# Designing a minibinder against a bacterial metal-sulfur cluster assembly factor

Our target is a bacterial metal-sulfur cluster assembly factor.

Target sequence: MDERVLDALREVIDPETGLDIVSMGLVYGAEVDGDGVRVRLTMTSAACPMGDEIVEEAEAVLARVFHDRARVDVELVWDPPWTPERMTDEARAFFGWEGE

Starting binder: GWRELVKENIEVVERFLKILRRYYRKNRKNKEIRKLVRSRMKYYEAEVEHLKRALEEDYGFSEEDLESALKFRKRVFKVLLREIRELEQ

Nothing here has been measured: every structure and every effect on binding is a computer prediction.

## Val79 to Thr

We begin in the binder's third helix, where Val79 rests against the target's Phe94 and Phe95, and we mutate it to Thr.

The Thr79 variant is predicted to engage the target more strongly than the starting binder does, so it becomes the running best. Threonine keeps valine's branched shape, with a hydroxyl in place of a methyl. It touches the same rings, so the contacts don't explain the gain.

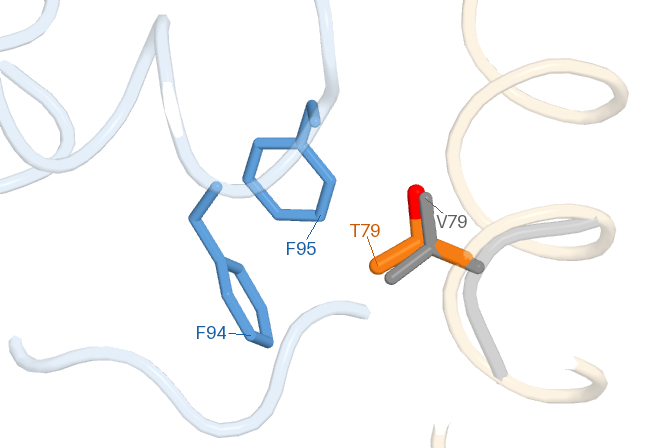
Val79 to Thr beside the target's Phe94 and Phe95, with the old side chain gray, the new one orange and target residues blue. Throughout, dashed lines are the polar contacts of just the one model drawn; a bond that most other predictions lack is treated as absent in the text.

## Phe61 to Pro

Phe61, in a binder loop, lies against the target's Ala46 and Ala47. Here it becomes Pro.

The mutation leaves predicted affinity essentially conserved, and we keep the running best. Proline reaches both alanines, although the binder's Arg40 loses a hydrogen bond to the backbone of target Glu16. This small patch apparently doesn't need an aromatic ring.

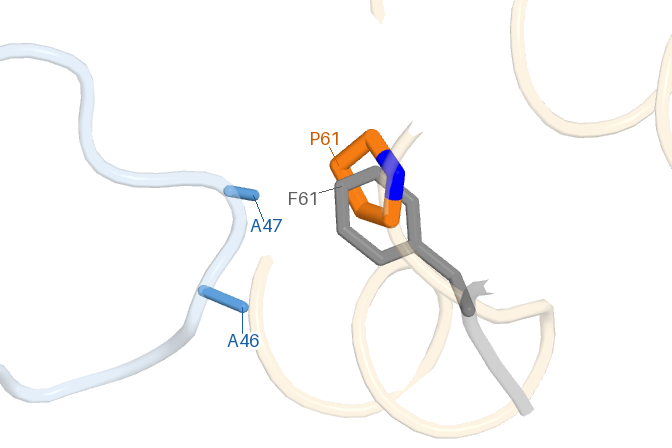
Phe61 to Pro, with the target's Ala46 and Ala47.

## Asn9 to Met, Glu47 to Leu and His50 to Phe

Asn9, in the binder's first helix, has no steady target contact. In the second helix, Glu47 touches the target's Pro49 and sits near its Glu16, a like charge. His50 meets target Ala47 and Pro49, hydrogen bonding to the alanine's backbone.

The outcome is a large predicted gain in binding, and this design becomes the running best. Met9 still makes no steady contact. Leu47 keeps Pro49 without the charge, while Phe50 covers target Ala47, Cys48 and Pro49. Elsewhere, binder Tyr43 gains a hydrogen bond to target Glu16, and binder Asp65 engages target Ser45 and the Ala46 backbone. Relieving repulsion and covering a nonpolar loop plausibly both help, but we can't divide the credit.

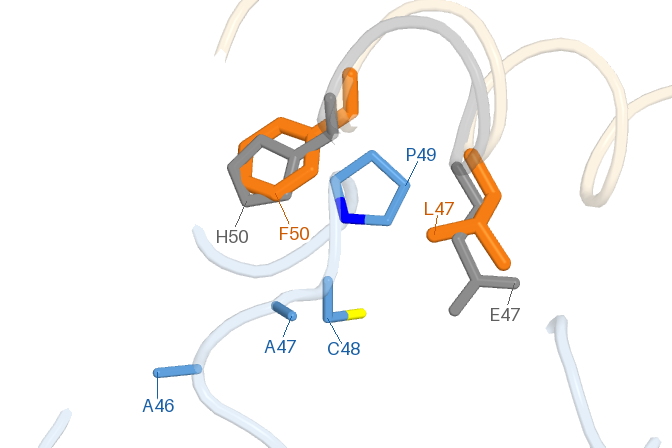
His50 to Phe and Glu47 to Leu, with the target's Ala46, Ala47, Cys48 and Pro49.

## Tyr43 to Met

Now look at Tyr43, in the binder's second helix. It lies across the target's Pro15, Glu16, Pro49 and Met50 and hydrogen bonds to Glu16. We change it to Met.

This variant is predicted to bind about as strongly as the running best, which stays. Methionine covers the same residues without the hydrogen bond, while binder Val76 loses touch with Glu16. That suggests the coverage matters more than the hydroxyl.

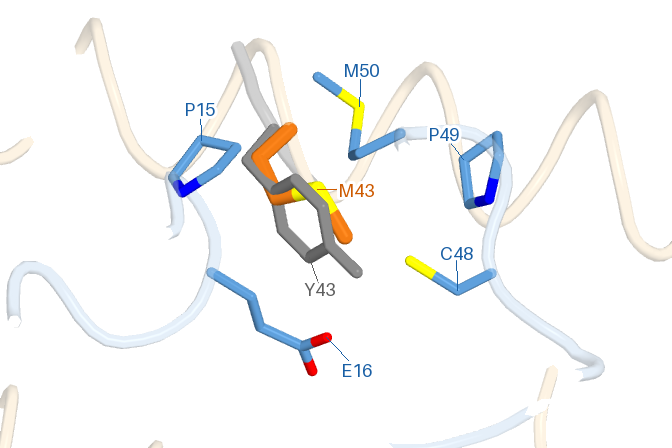
Tyr43 to Met, with the target's Pro15, Glu16, Cys48, Pro49 and Met50.

## Leu47 to Ile, Thr79 to Phe and Arg82 to Phe

The binder's Leu47 touches target Pro49. In its third helix, Thr79 meets target Phe94 and Phe95, and Arg82 hydrogen bonds to the Phe94 backbone.

Together, these mutations severely compromise predicted affinity, so we drop them. Ile47 adds target Cys48 and Phe79 adds Gly96, but Phe82 finds no steady partner. Binder residues Tyr43, Lys71 and Phe72 also lose contacts. Perhaps a ring at 79 crowds the interface, or the arginine's bond is missed.

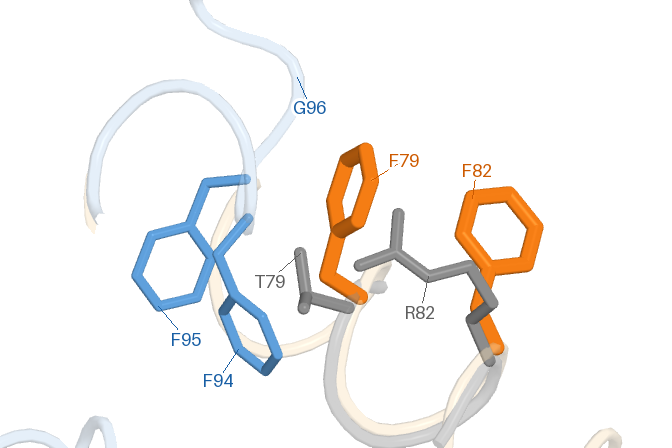
Thr79 to Phe and Arg82 to Phe, with the target's Phe94, Phe95 and Gly96.

## Tyr43 to Met, Lys71 to Tyr and Arg73 to Ile

Tyr43 to Met returns with two third-helix mutations. Binder Lys71 leans on target Trp97, while Arg73 forms a salt bridge with target Glu16 and a hydrogen bond to the Ala47 backbone.

The outcome is a large predicted loss of binding, and the running best stands. No reliable bound arrangement emerges. Since Met43 alone is tolerated, suspicion falls on the other two mutations, particularly as isoleucine can make neither of the arginine's polar bonds.

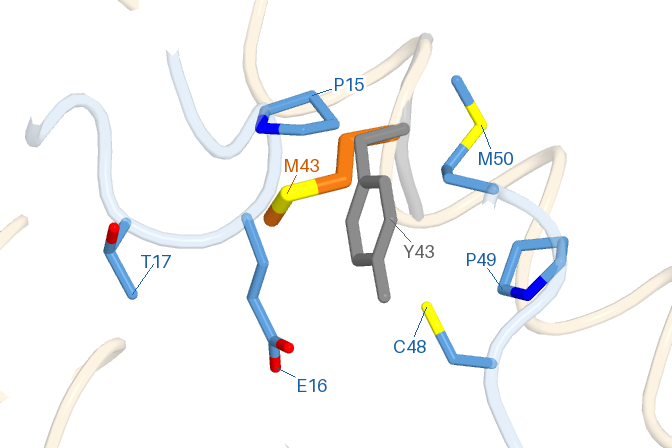
Tyr43 to Met, laid onto the earlier design's pose, with the target's Pro15, Glu16, Thr17, Cys48, Pro49 and Met50.

## Tyr43 to His, Tyr44 to Trp and Phe50 to His

All three sit in the binder's second helix. Tyr43 spans the target's Glu16 and Pro49 loops, Tyr44 grazes Glu16, and Phe50 covers Ala47 through Pro49.

This variant is predicted to bind less strongly than the running best, and we leave it behind. Trp44 contacts Glu16 and His43 hydrogen bonds to it, but binder Arg40 lets go of it. His43 gives up Pro49 and Met50, and His50 keeps only Pro49. The smaller, polar rings probably cover this nonpolar surface less well.

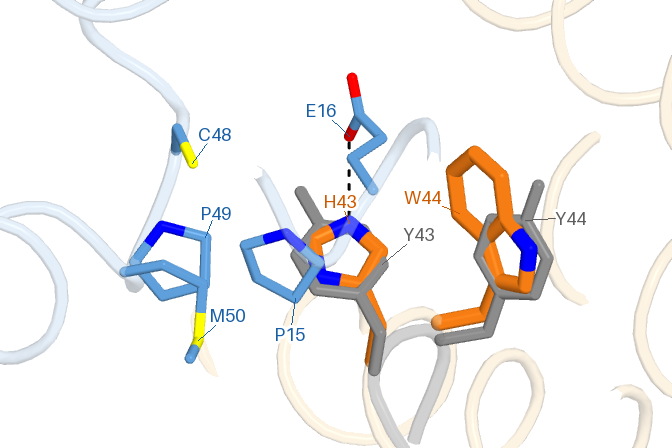
Tyr43 to His and Tyr44 to Trp, with the target's Pro15, Glu16, Cys48, Pro49 and Met50.

## Tyr43 to Lys, Arg75 to Thr and Glu83 to Leu

Alongside Tyr43, we change two third-helix residues. Binder Arg75 lies along target Phe95 and Trp97, hydrogen bonds to the Gly96 backbone and pairs with Glu100. Binder Glu83 touches target Phe94.

Predicted affinity is badly compromised, so none of these carries forward. The binder's placement is too uncertain to read contacts. Plausibly, threonine lacks the arginine's reach and charge, and lysine sits poorly on a largely nonpolar patch.

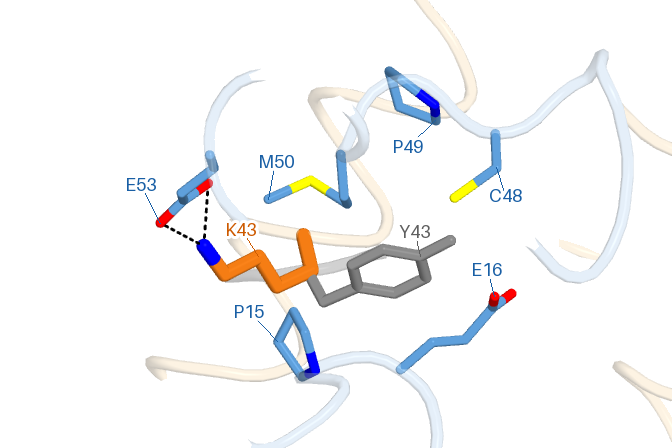
Tyr43 to Lys, with the target's Pro15, Glu16, Cys48, Pro49, Met50 and Glu53.

## Tyr43 to Phe, Phe50 to Val and Glu83 to Arg

Recall that the binder's Tyr43 hydrogen bonds to target Glu16, its Phe50 covers target Ala47 through Pro49, and its Glu83 meets target Phe94.

The result is a large predicted loss of binding, and the running best holds. Phe43 keeps the tyrosine's coverage without its hydrogen bond. Val50 reaches only Pro49, Arg83 has no steady contact, and binder Arg73 loses its bond to target Ala47. Reduced coverage at 50 and 83 may be the cost.

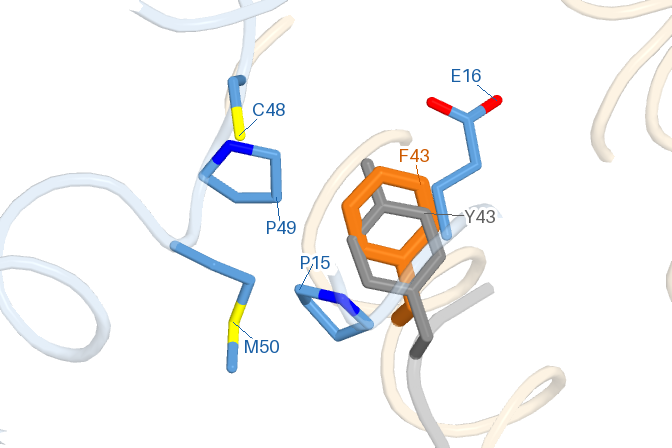
Tyr43 to Phe, with the target's Pro15, Glu16, Cys48, Pro49 and Met50.

## Leu47 to Ala, Leu51 to Ile and Phe61 to Leu

On the binder, Leu47 touches target Pro49, Leu51 just brushes target Ala47, and Phe61 meets target Ala46 and Ala47.

This variant is expected to bind more weakly than the running best and is set aside. Binder Ala47 and Ile51 keep their predecessors' partners, but Leu61 retains only Ala46. Although binder Tyr44 gains a hydrogen bond to target Glu16, Asp65 loses its hold on target Ser45 and Ala46. The grip on that loop seems to loosen.

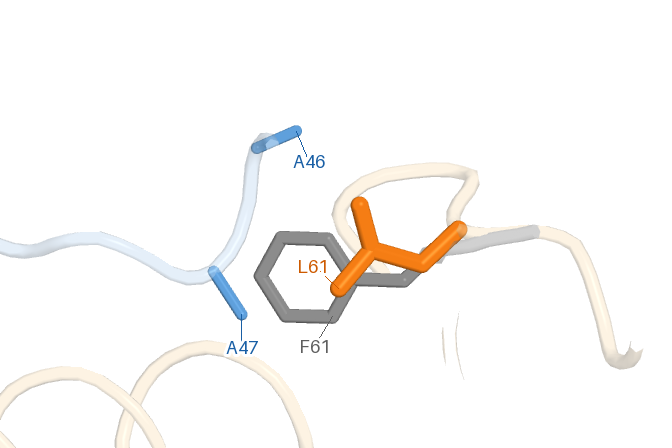
Phe61 to Leu, with the target's Ala46 and Ala47.

## Tyr43 to Phe, Leu47 to Phe and Glu83 to Lys

Here the binder's Tyr43 and Leu47, which share target Pro49, both become Phe, while Glu83, against target Phe94, becomes Lys.

Predicted affinity is heavily compromised, and we discard the design. Phe47 touches Pro49, but Phe43 no longer does and cannot hydrogen bond to Glu16. Lys83 finds no steady partner. Binder Arg40 trades target Thr17 for a backbone bond to Pro15, and Arg73 loses its bond to target Ala47. The neighboring rings may be competing for space.

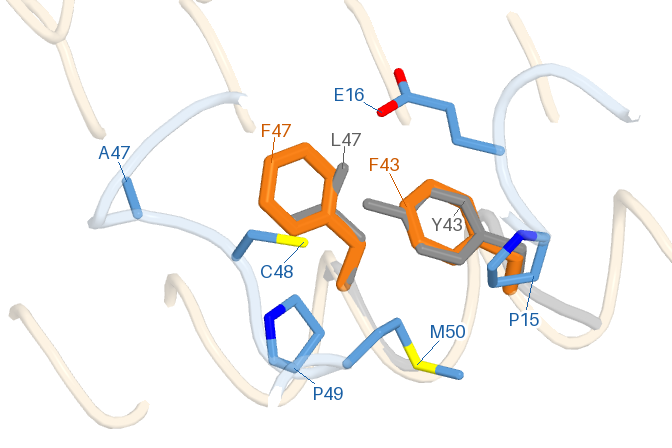
Tyr43 to Phe and Leu47 to Phe, with the target's Pro15, Glu16, Ala47, Cys48, Pro49 and Met50.

## Ala46 to Phe

The binder's own Ala46, in its second helix, only skims target Pro49. We enlarge it to Phe.

The outcome is no real change in predicted binding, so the running best keeps its alanine. The ring reaches target Pro49 and Met50, but this is probably the rim of the interface, where extra contact earns little.

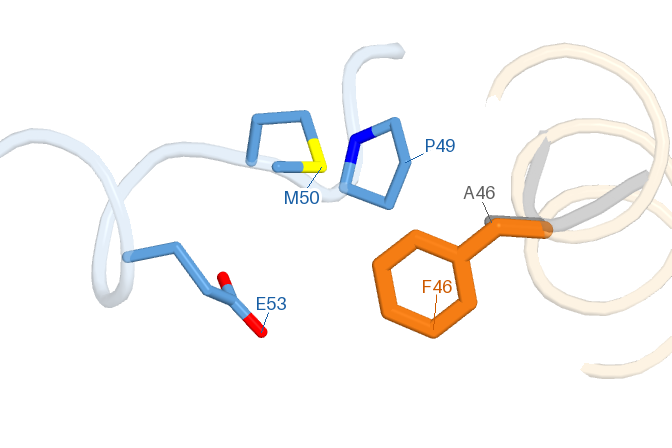
Ala46 to Phe, with the target's Pro49, Met50 and Glu53.

## Tyr43 to Phe, Ala46 to Lys and Asp65 to Tyr

To mutations at the binder's Tyr43 and Ala46, both near target Pro49, we add one at Asp65. This third-helix residue hydrogen bonds to target Ser45 and the backbone of target Ala46.

The variant is predicted to engage the target less strongly than the running best and goes no further. Phe43 adds target Cys48 but forfeits the Glu16 hydrogen bond. Lys46 touches Pro49 and forms a salt bridge with target Glu53, while Tyr65 meets target Pro81 instead of its old partners. Losing the aspartate's bonds may outweigh the new bridge.

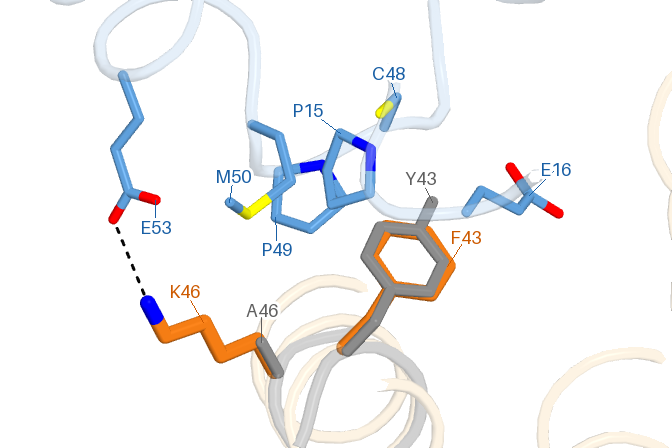
Tyr43 to Phe and Ala46 to Lys, with the target's Pro15, Glu16, Cys48, Pro49, Met50 and Glu53.

## Tyr43 to His, Leu47 to Val and Leu66 to Phe

The binder's Tyr43 and Leu47 both cover target Pro49, and Leu66, in the third helix, grazes target Ala47.

These mutations compromise predicted affinity, so the running best remains. Val47 holds Pro49 and Phe66 settles against target Ala47, but His43 again misses Pro49 and Met50. Binder residues Arg40, Phe50 and Phe61 each shed contact too. Once more, thinner coverage is a likely explanation.

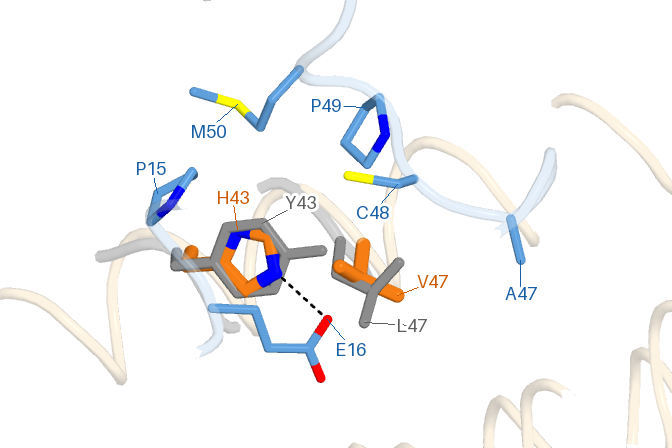
Tyr43 to His and Leu47 to Val, with the target's Pro15, Glu16, Ala47, Cys48, Pro49 and Met50.

## Ala46 to Met

Let's return to the binder's Ala46, just within reach of target Pro49, and make it Met.

The outcome is essentially unchanged predicted binding, and we don't adopt it. Methionine touches target Met50. As with phenylalanine, added nonpolar bulk seems to be tolerated here without being rewarded.

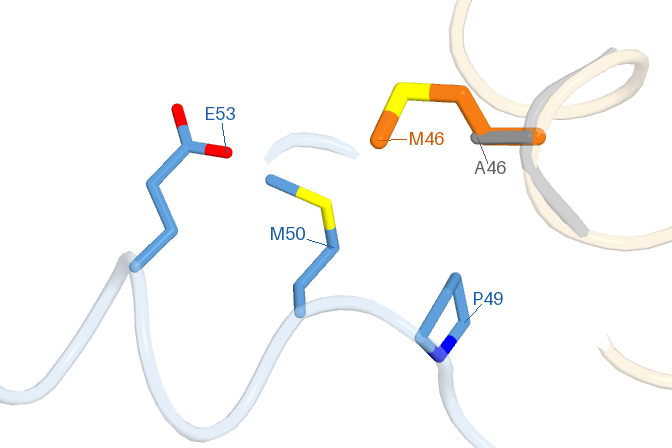
Ala46 to Met, with the target's Pro49, Met50 and Glu53.

## Arg40 to Thr, Ala69 to Leu and Glu83 to Tyr

Arg40, in the binder's second helix, lies against target Glu16 and Thr17 and hydrogen bonds to their backbone. Binder Ala69 brushes target Ser45, and Glu83 touches target Phe94.

This variant is predicted to bind far less strongly than the running best, which we retain. It has no dependable docked position. Threonine is probably too short to replace the arginine, though either larger side chain could also interfere.

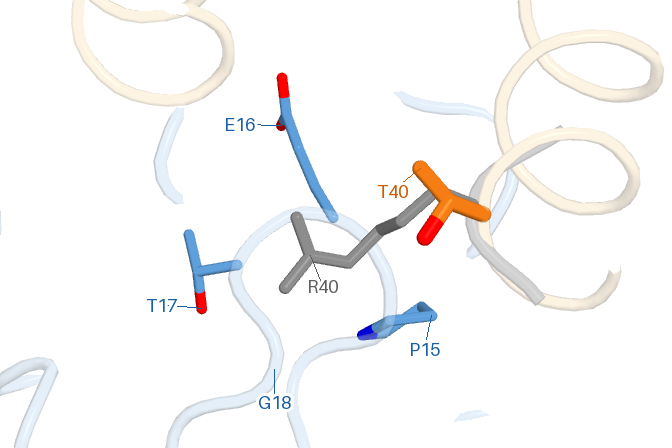
Arg40 to Thr, laid onto the earlier design's pose, with the target's Pro15, Glu16, Thr17 and Gly18.

## Tyr44 to His, Leu47 to Arg and Asp65 to His

The binder's Tyr44 grazes target Glu16, Leu47 rests on target Pro49, and Asp65 bonds to target Ser45 and Ala46.

Predicted affinity is sharply compromised, and the running best is unchanged. His44 touches Glu16. Arg47 keeps Pro49, forms a salt bridge with Glu16 and bonds to the target's Ala47 backbone. But His65 has no steady contact, binder Tyr43 loses its hydrogen bond, and Arg40 and Phe50 lose some contact. The new arginine may simply compete for a glutamate that binder Arg73 already serves.

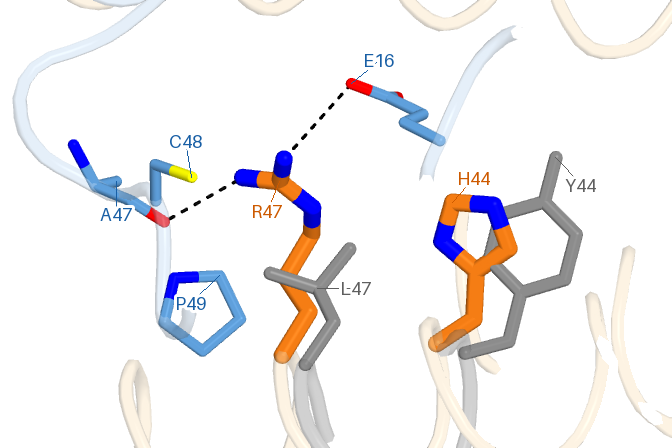
Leu47 to Arg and Tyr44 to His, with the target's Glu16, Ala47, Cys48 and Pro49.

## What this target wants from a binder

The best design overall carries Asn9 to Met, Glu47 to Leu, His50 to Phe and Val79 to Thr. It has a confidently modelled interface and is predicted to bind far better than the starting binder.

Final binder: GWRELVKEMIEVVERFLKILRRYYRKNRKNKEIRKLVRSRMKYYEALVEFLKRALEEDYGFSEEDLESALKFRKRVFKTLLREIRELEQ

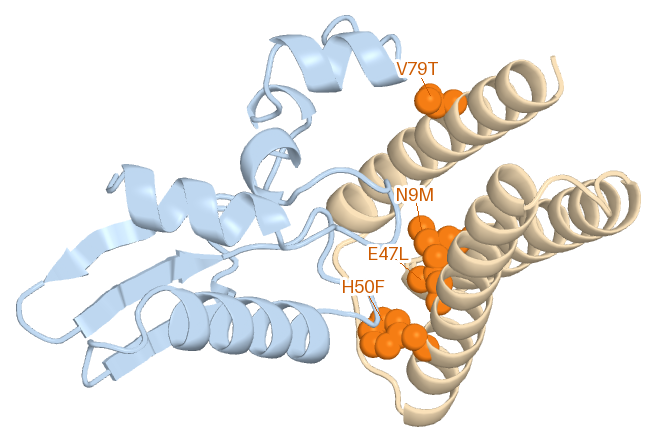
The final complex, with the target pale blue, the binder pale orange and side chains that differ from the start as orange spheres.

Around the target's Pro49, the predictions favor nonpolar coverage from the binder: Leu at 47, Phe at 50, and Tyr or Met at 43. Binder position 61 accepts Phe or Pro, and extra bulk at 46 adds little.

Along the target's loops, they favor keeping the binder's polar anchors: Arg40 at the backbone of Glu16 and Thr17, Arg73 at the Glu16 side chain, and Asp65 at Ser45 and Ala46.

On the target's aromatic side, they favor the binder's small Thr79 against Phe94 and Phe95, with Lys71, Arg75, Arg82 and Glu83 retained. Binder Phe72, nestled among target residues including Met24, Trp82 and Trp97, looks central, but neither it nor Val76 is tested.

The predictions discourage an acid at binder position 47, smaller side chains at 50, and trading established anchors for new salt bridges or bulk. Those cautions come from mutations made in groups, so they remain inferences about any single position.